Substitutions in a nanobody directed at a VapC family toxin

A methionine on a helix, with leucines close by, marks the site considered here on a bacterial VapC family toxin from a type II toxin-antitoxin system. The binder is a 117-residue nanobody. All structures and outcomes come from prediction rather than measurement, and real binding may differ.

Target sequence: MMLIPDTNLLVRLLTQDDPAQFEWAKAVFARESILIPTTIVLETEWVLRYAYKFDKLAIFTAFNMLFGLPNVTLSEPNRVRQAMEWSQAGLDFADSLHLAAVEQGQQFSTFDEKLLAKAKTVTNVWVSSPMDGIS

Starting nanobody: EVQLVESGGGLVQTGGSLRLSCTASGSIVTFSLMGWYRQVPGTQYELVAGILGRGLLYYEDSVKGRFTISRDNAKNTLYLQMNSLKPEDTGMYYCAGISVSSGRSSWGQGTQVTVSS

Numbering is sequential along each chain, not an antibody scheme. Each step alters the nanobody and is compared with the parent sequence, the best design up to that point. Target residues are identified as such.

Step 1. S105W replaces a CDR3 serine that rests against target Leu57. My guess from the prediction is that it weakens binding, so the parent sequence stays. The tryptophan also reaches target Ala58, Thr61 and Met65, but binder Ile98 loses target Thr61, suggesting that the large ring crowds its neighbor.

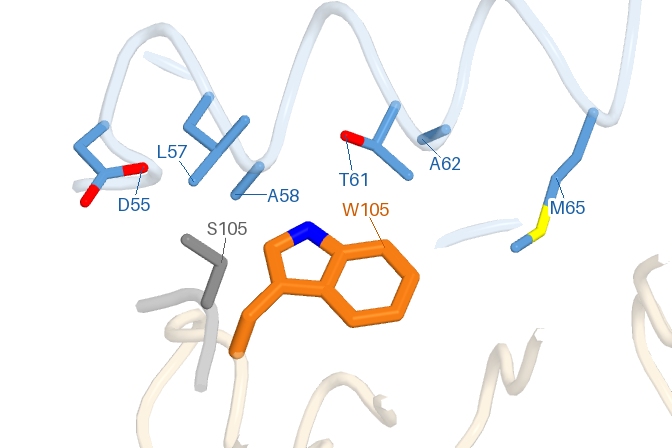
S105W near target Leu57, Ala58, Thr61 and Met65, with the old side chain gray, the new one orange and target residues blue. Each close-up shows one of several predicted models, with close polar atoms joined by dashes; the text goes by what most predictions agree on, which may be fewer bonds.

Step 2. G103N alters a CDR3 glycine whose backbone hydrogen-bonds to that of target Asp55. The change seems to do little to predicted binding and is not kept. Asparagine gives up that bond, forms another to the backbone of target Tyr52, and lies against target Tyr52 and Phe54, apparently an even trade.

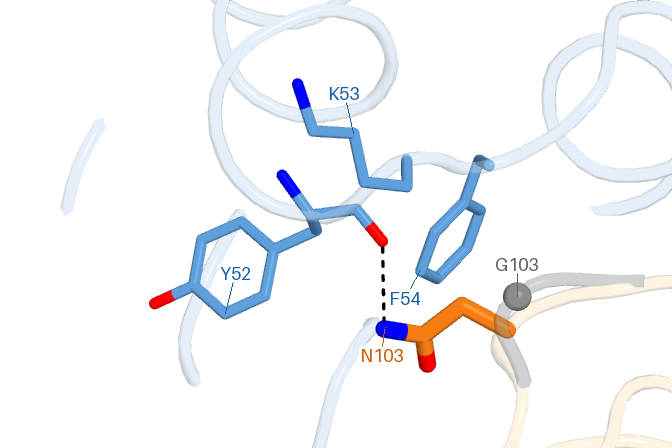
G103N with target Tyr52, Lys53 and Phe54.

Step 3. G55L/L57P changes two CDR2 residues: the glycine has no lasting contact, and the leucine grazes target Leu69. With this pair, predicted binding weakens, and it is dropped. Binder Leu55 meets target Lys26 and the proline still grazes target Leu69, but binder Leu56 loses target Leu13 and Lys26, and binder Ser105 loses target Leu57. Either substitution could be reshaping the loop.

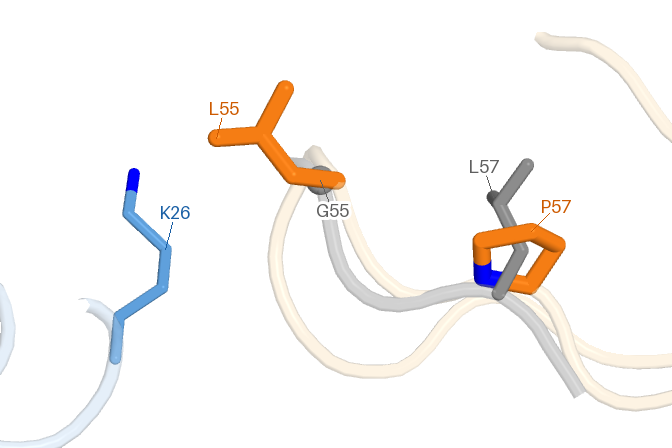
G55L/L57P with target Lys26.

Step 4. M34E/Y58W replaces a CDR1 methionine that brushes target Met65 and a CDR2 tyrosine lying against target Met65 and Gly68. The pair is expected to weaken binding and is discarded. Tryptophan hydrogen-bonds to the backbone of target Gly68 but leaves Met65, and binder Ser32 loses its bond to target Gln16. The larger ring, or glutamate's charge beside a nonpolar surface, may be responsible.

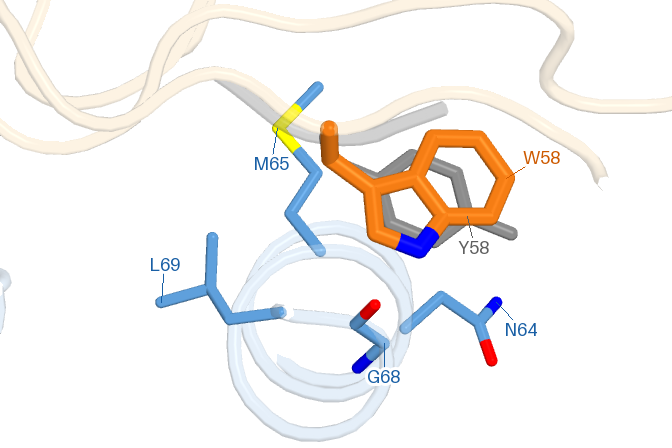
Y58W with target Asn64, Met65, Gly68 and Leu69.

Step 5. R54D/L57K removes a CDR2 arginine salt-bridged to target Glu23 and the leucine at the edge of target Leu69. The mutant is classed as roughly neutral in predicted affinity, so the parent sequence stands. Aspartate pairs with target Lys26 instead, plausibly replacing one bridge with another, while the lysine only skims target Leu69 and Pro70.

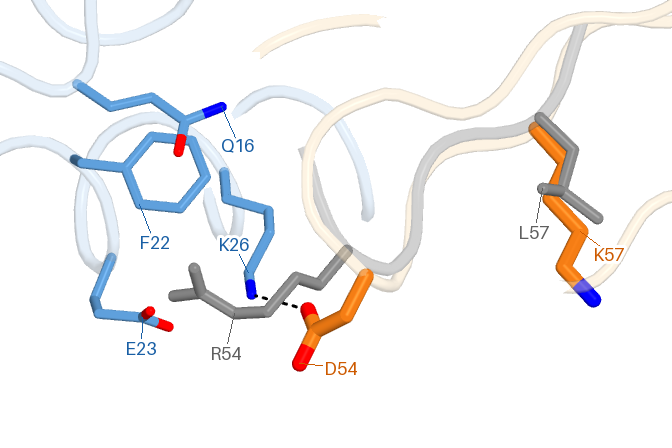
R54D/L57K with target Glu23 and Lys26.

Step 6. L52Y targets a CDR2 leucine nestled among target Leu13, Leu14, Met65 and Leu66. My reading of the model is that it greatly weakens binding, and it is rejected. The complex cannot be placed reliably, so no new contacts can be assigned. A rigid ring with a hydroxyl is probably too bulky and polar for this hydrophobic patch.

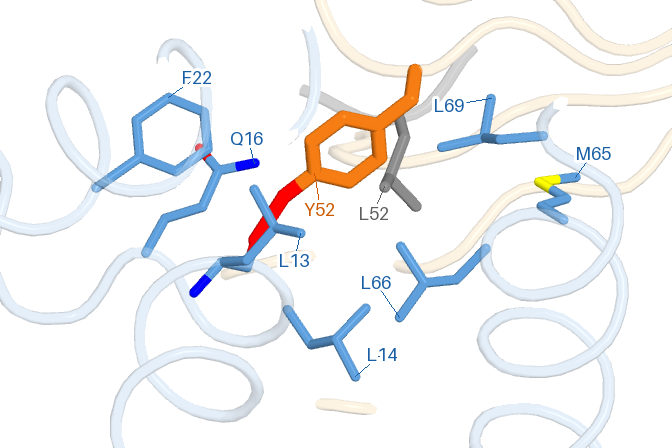
L52Y with target Leu13, Leu14, Met65 and Leu66.

Step 7. R54D alone again removes the bridge to target Glu23. The change seems to leave predicted binding about where it was and is not kept. Aspartate again pairs with target Lys26, while neighboring nonpolar contacts shift. With both charges on offer, this spot appears to accept either sign, and L57K evidently added little in step 5.

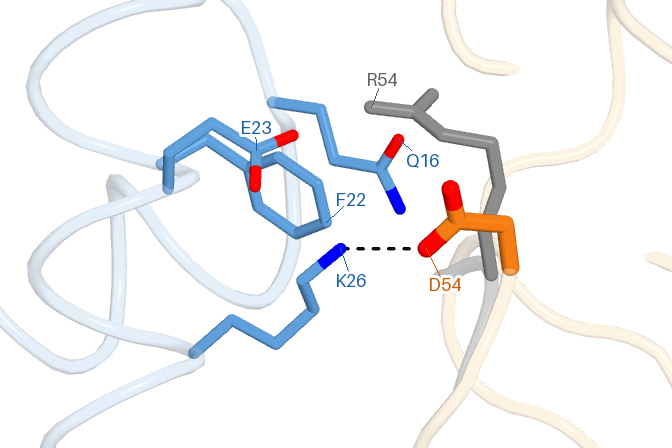
R54D with target Phe22, Glu23 and Lys26.

Step 8. M34V shortens the CDR1 methionine that brushes target Met65. With M34V, modelled binding holds about steady, and the parent sequence is retained. Valine makes the same glancing contact, suggesting that side-chain length matters little here.

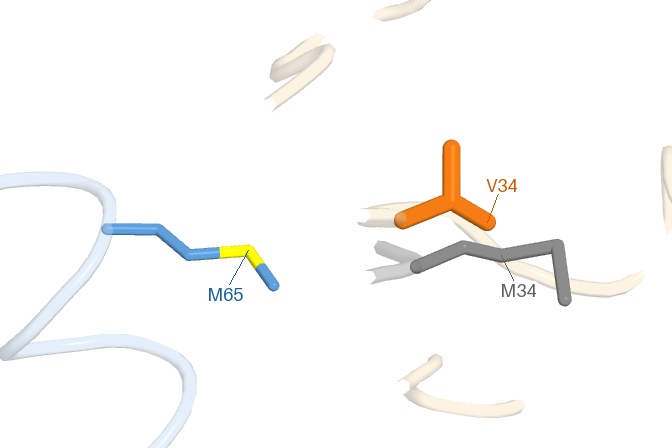
M34V with target Met65.

Step 9. L56S replaces a CDR2 leucine that sits against target Leu13, Lys26 and Leu69. It is expected to weaken binding and is set aside. Serine keeps no consistent contact, and binder Leu52 loses target Met65. A small polar side chain presumably leaves this surface uncovered.

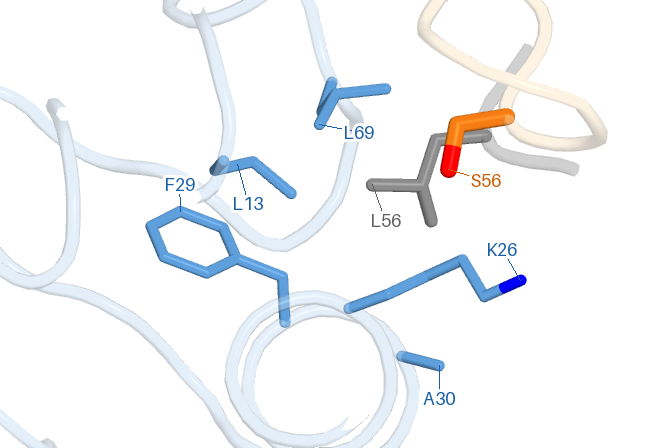
L56S with target Leu13, Lys26, Phe29, Ala30 and Leu69.

Step 10. Y58M exchanges the tyrosine covering target Met65 and Gly68. The mutant is predicted to be affinity-enhancing and becomes the parent sequence. Methionine touches the same residues, and in CDR3 binder Arg104 gains a salt bridge to target Asp55. A flexible chain may settle against the helix better than a ring, though the local contacts do not explain the gain.

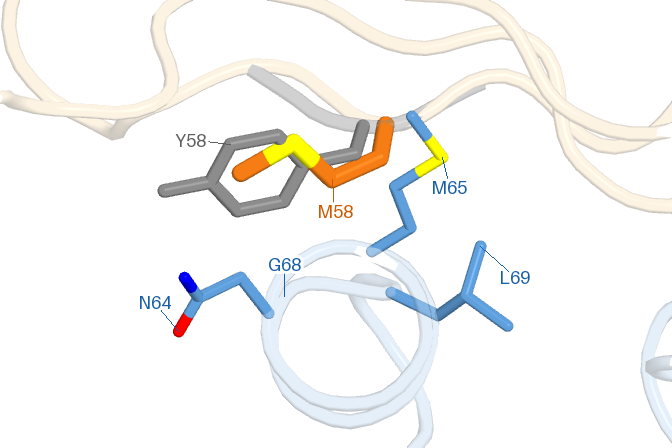
Y58M with target Asn64, Met65, Gly68 and Leu69.

Step 11. L33P replaces a CDR1 leucine resting on target Ala62 and Met65. My guess, given the prediction, is that it sharply weakens binding, and it is not adopted. Proline keeps both contacts, but binder Ser32 trades its backbone hydrogen bond to target Gln16 for a side-chain one, and the Arg104 bridge disappears. Proline's constrained backbone may distort the loop.

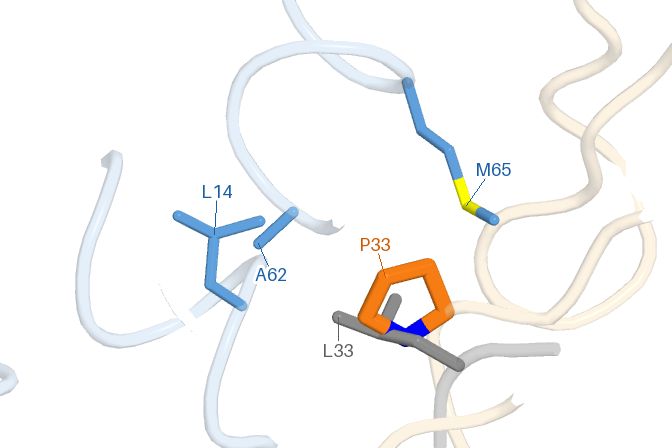
L33P with target Leu14, Ala62 and Met65.

Step 12. I98T alters a CDR3 isoleucine that contacts target Phe54, Ala58, Thr61 and Ala62. The change seems to hurt modelled binding badly and is dropped. Threonine retains only target Phe54 and Ala58, and its hydroxyl is probably costly to bury in this largely nonpolar spot.

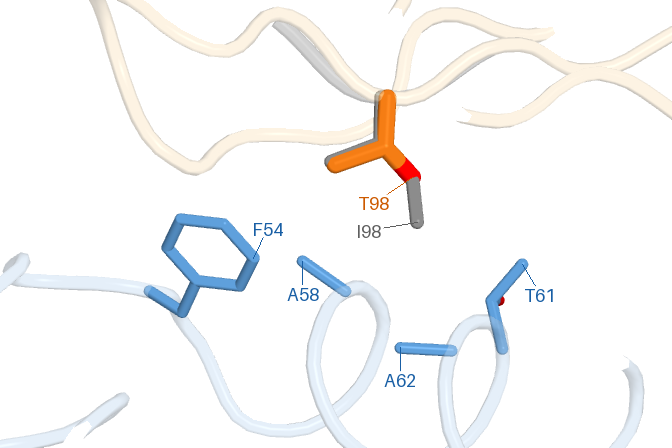
I98T with target Phe54, Ala58, Thr61 and Ala62.

Step 13. I98V/G103K changes that same isoleucine and the glycine bonded to the backbone of target Asp55. With both, predicted binding improves, and the pair is carried forward. Valine holds target Phe54, Ala58 and Thr61; lysine preserves the backbone bond and lies along target Lys53 and Phe54. Neither can be credited alone, but valine is about the size of threonine, which points to polarity as the problem in step 12.

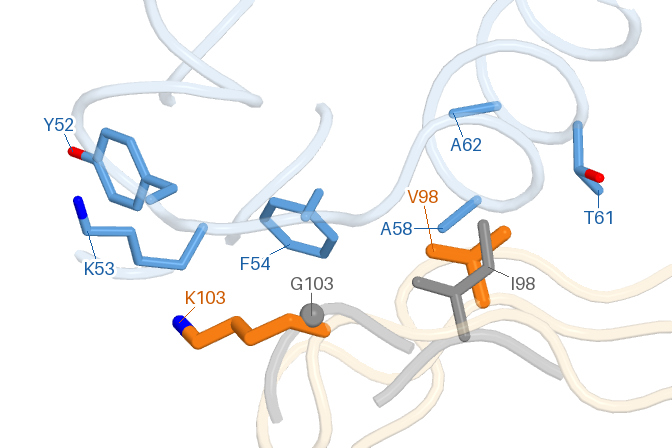
I98V/G103K with target Lys53, Phe54, Ala58 and Thr61.

Step 14. G55L/A96G replaces the contact-free CDR2 glycine and a CDR3 alanine that just reaches target Met65. The pair is expected to weaken binding and is discarded. Neither new residue engages the target, and binder Leu52 loses target Leu66. G55L also featured in step 3, so the loop may need glycine's flexibility, though this substitution is never tested alone.

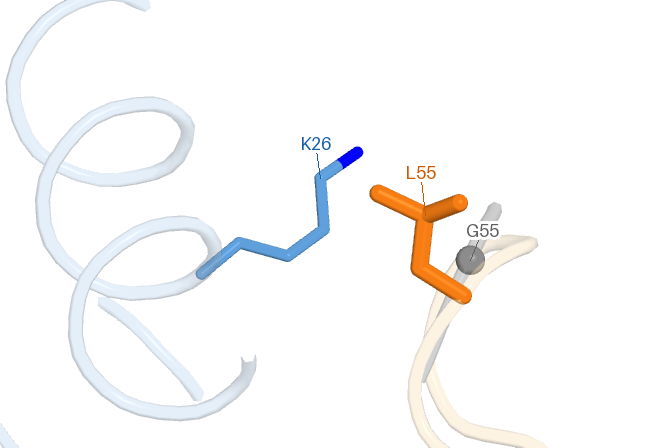
G55L with target Lys26.

Step 15. S105V returns to the CDR3 serine, which now touches target Ala58. The mutant is classed as affinity-enhancing in the prediction and joins the parent sequence. Valine spans target Leu57, Ala58 and Thr61; binder Leu33 gains target Leu14, while binder Val98 gives up target Ala58. A compact nonpolar group probably fills this space without the crowding suspected for tryptophan.

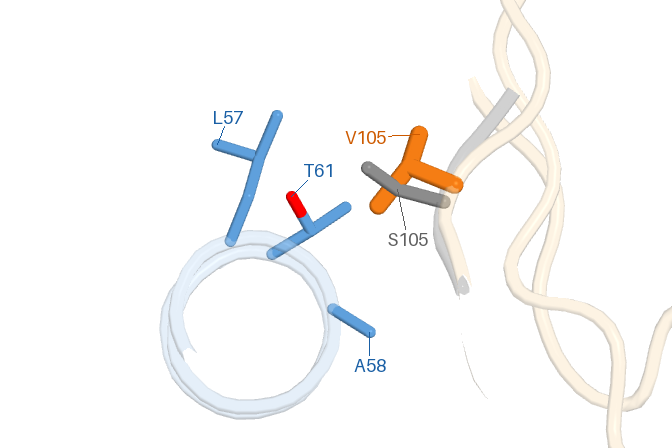
S105V with target Leu57, Ala58 and Thr61.

Step 16. L52I/L57P changes binder Leu52, now against target Met65, Leu66 and Leu69, and binder Leu57, which skims target Leu69 and Pro70. My guess from the model is that the pair strengthens binding, and both are kept. Isoleucine holds those contacts and adds target Leu13, while proline remains peripheral. Better-fitting branching or a stiffer loop could explain the gain; the two are not separated.

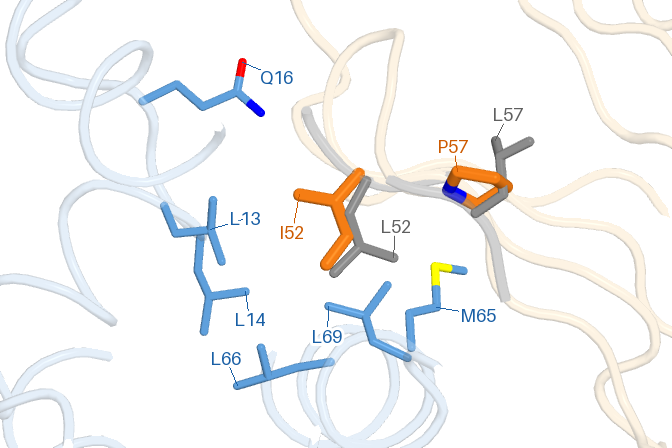
L52I/L57P with target Leu13, Met65, Leu66 and Leu69.

Step 17. S99V/S101E replaces two CDR3 serines, the first grazing target Phe54 and the second making no regular contact. The change seems to hurt predicted binding, so the parent sequence stays. Neither new residue holds a target contact, and binder Lys103 loses a hydrogen bond to the backbone of target Tyr52, hinting at an indirect effect on loop shape.

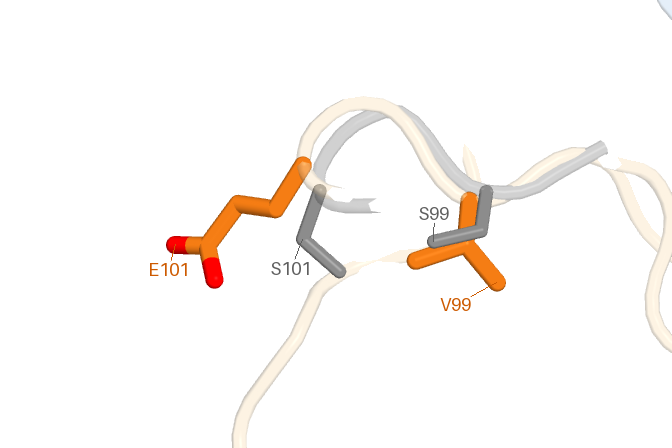
S99V/S101E, with no target residue near enough to be drawn.

Step 18. I28L/S32L alters CDR1, where the isoleucine stays clear of the target and the serine hydrogen-bonds to target Leu14 and Gln16. With this pair, computed binding weakens, and it is not kept. Binder Leu32 lies against target Thr15, Gln16 and Phe54 and keeps the backbone bond to Gln16, but the bond to Leu14 goes, along with contacts from binder Leu33, Ile52 and Val100. Losing the small hydroxyl side chain is a plausible cause, although I28L may contribute.

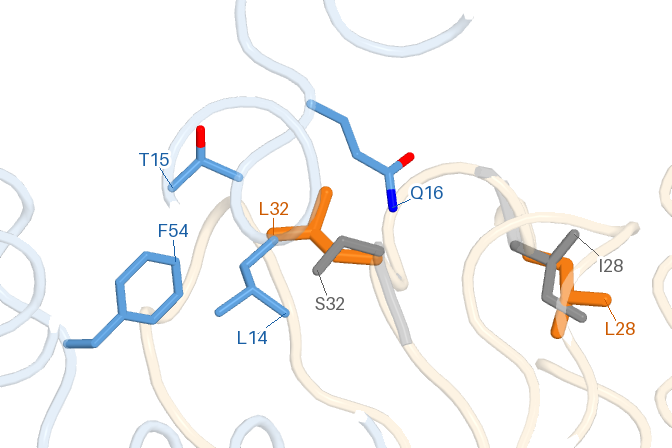
I28L/S32L with target Leu14, Thr15, Gln16 and Phe54.

The best design overall comes from step 16 and carries L52I/L57P/Y58M/I98V/G103K/S105V. It is predicted to bind far better than the starting nanobody, with a confidently modelled interface.

Final nanobody: EVQLVESGGGLVQTGGSLRLSCTASGSIVTFSLMGWYRQVPGTQYELVAGIIGRGLPMYEDSVKGRFTISRDNAKNTLYLQMNSLKPEDTGMYYCAGVSVSSKRVSWGQGTQVTVSS

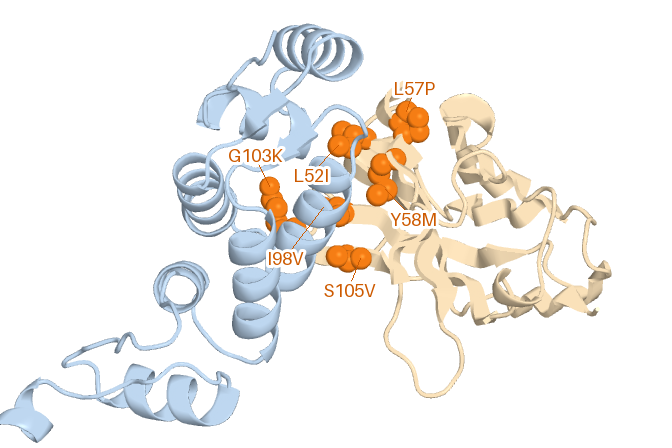
The final complex, with the target pale blue, the binder pale orange and side chains that differ from the start as orange spheres.

For this target, the predictions favor aliphatic side chains over the surface around target Met65: Leu33, Ile52 and Met58 in the binder, supported by framework Leu47, with Leu56 extending toward target Leu13 and Phe29. In CDR3, they favor compact nonpolar residues, Val98 and Val105, against target Phe54, Leu57, Ala58 and Thr61. Polar contacts line the rim: binder Ser32 bonds to target Leu14 and Gln16, while binder Lys103 and Arg104 engage target Asp55 through a backbone bond and a salt bridge, respectively. Binder position 54 appears to accept either charge, and position 34 tolerates valine. The predictions argue against large aromatic rings at binder positions 52 and 105, small polar residues at 56 and 98, proline at 33 and, less certainly, replacing Gly55 or Ser32 with leucine.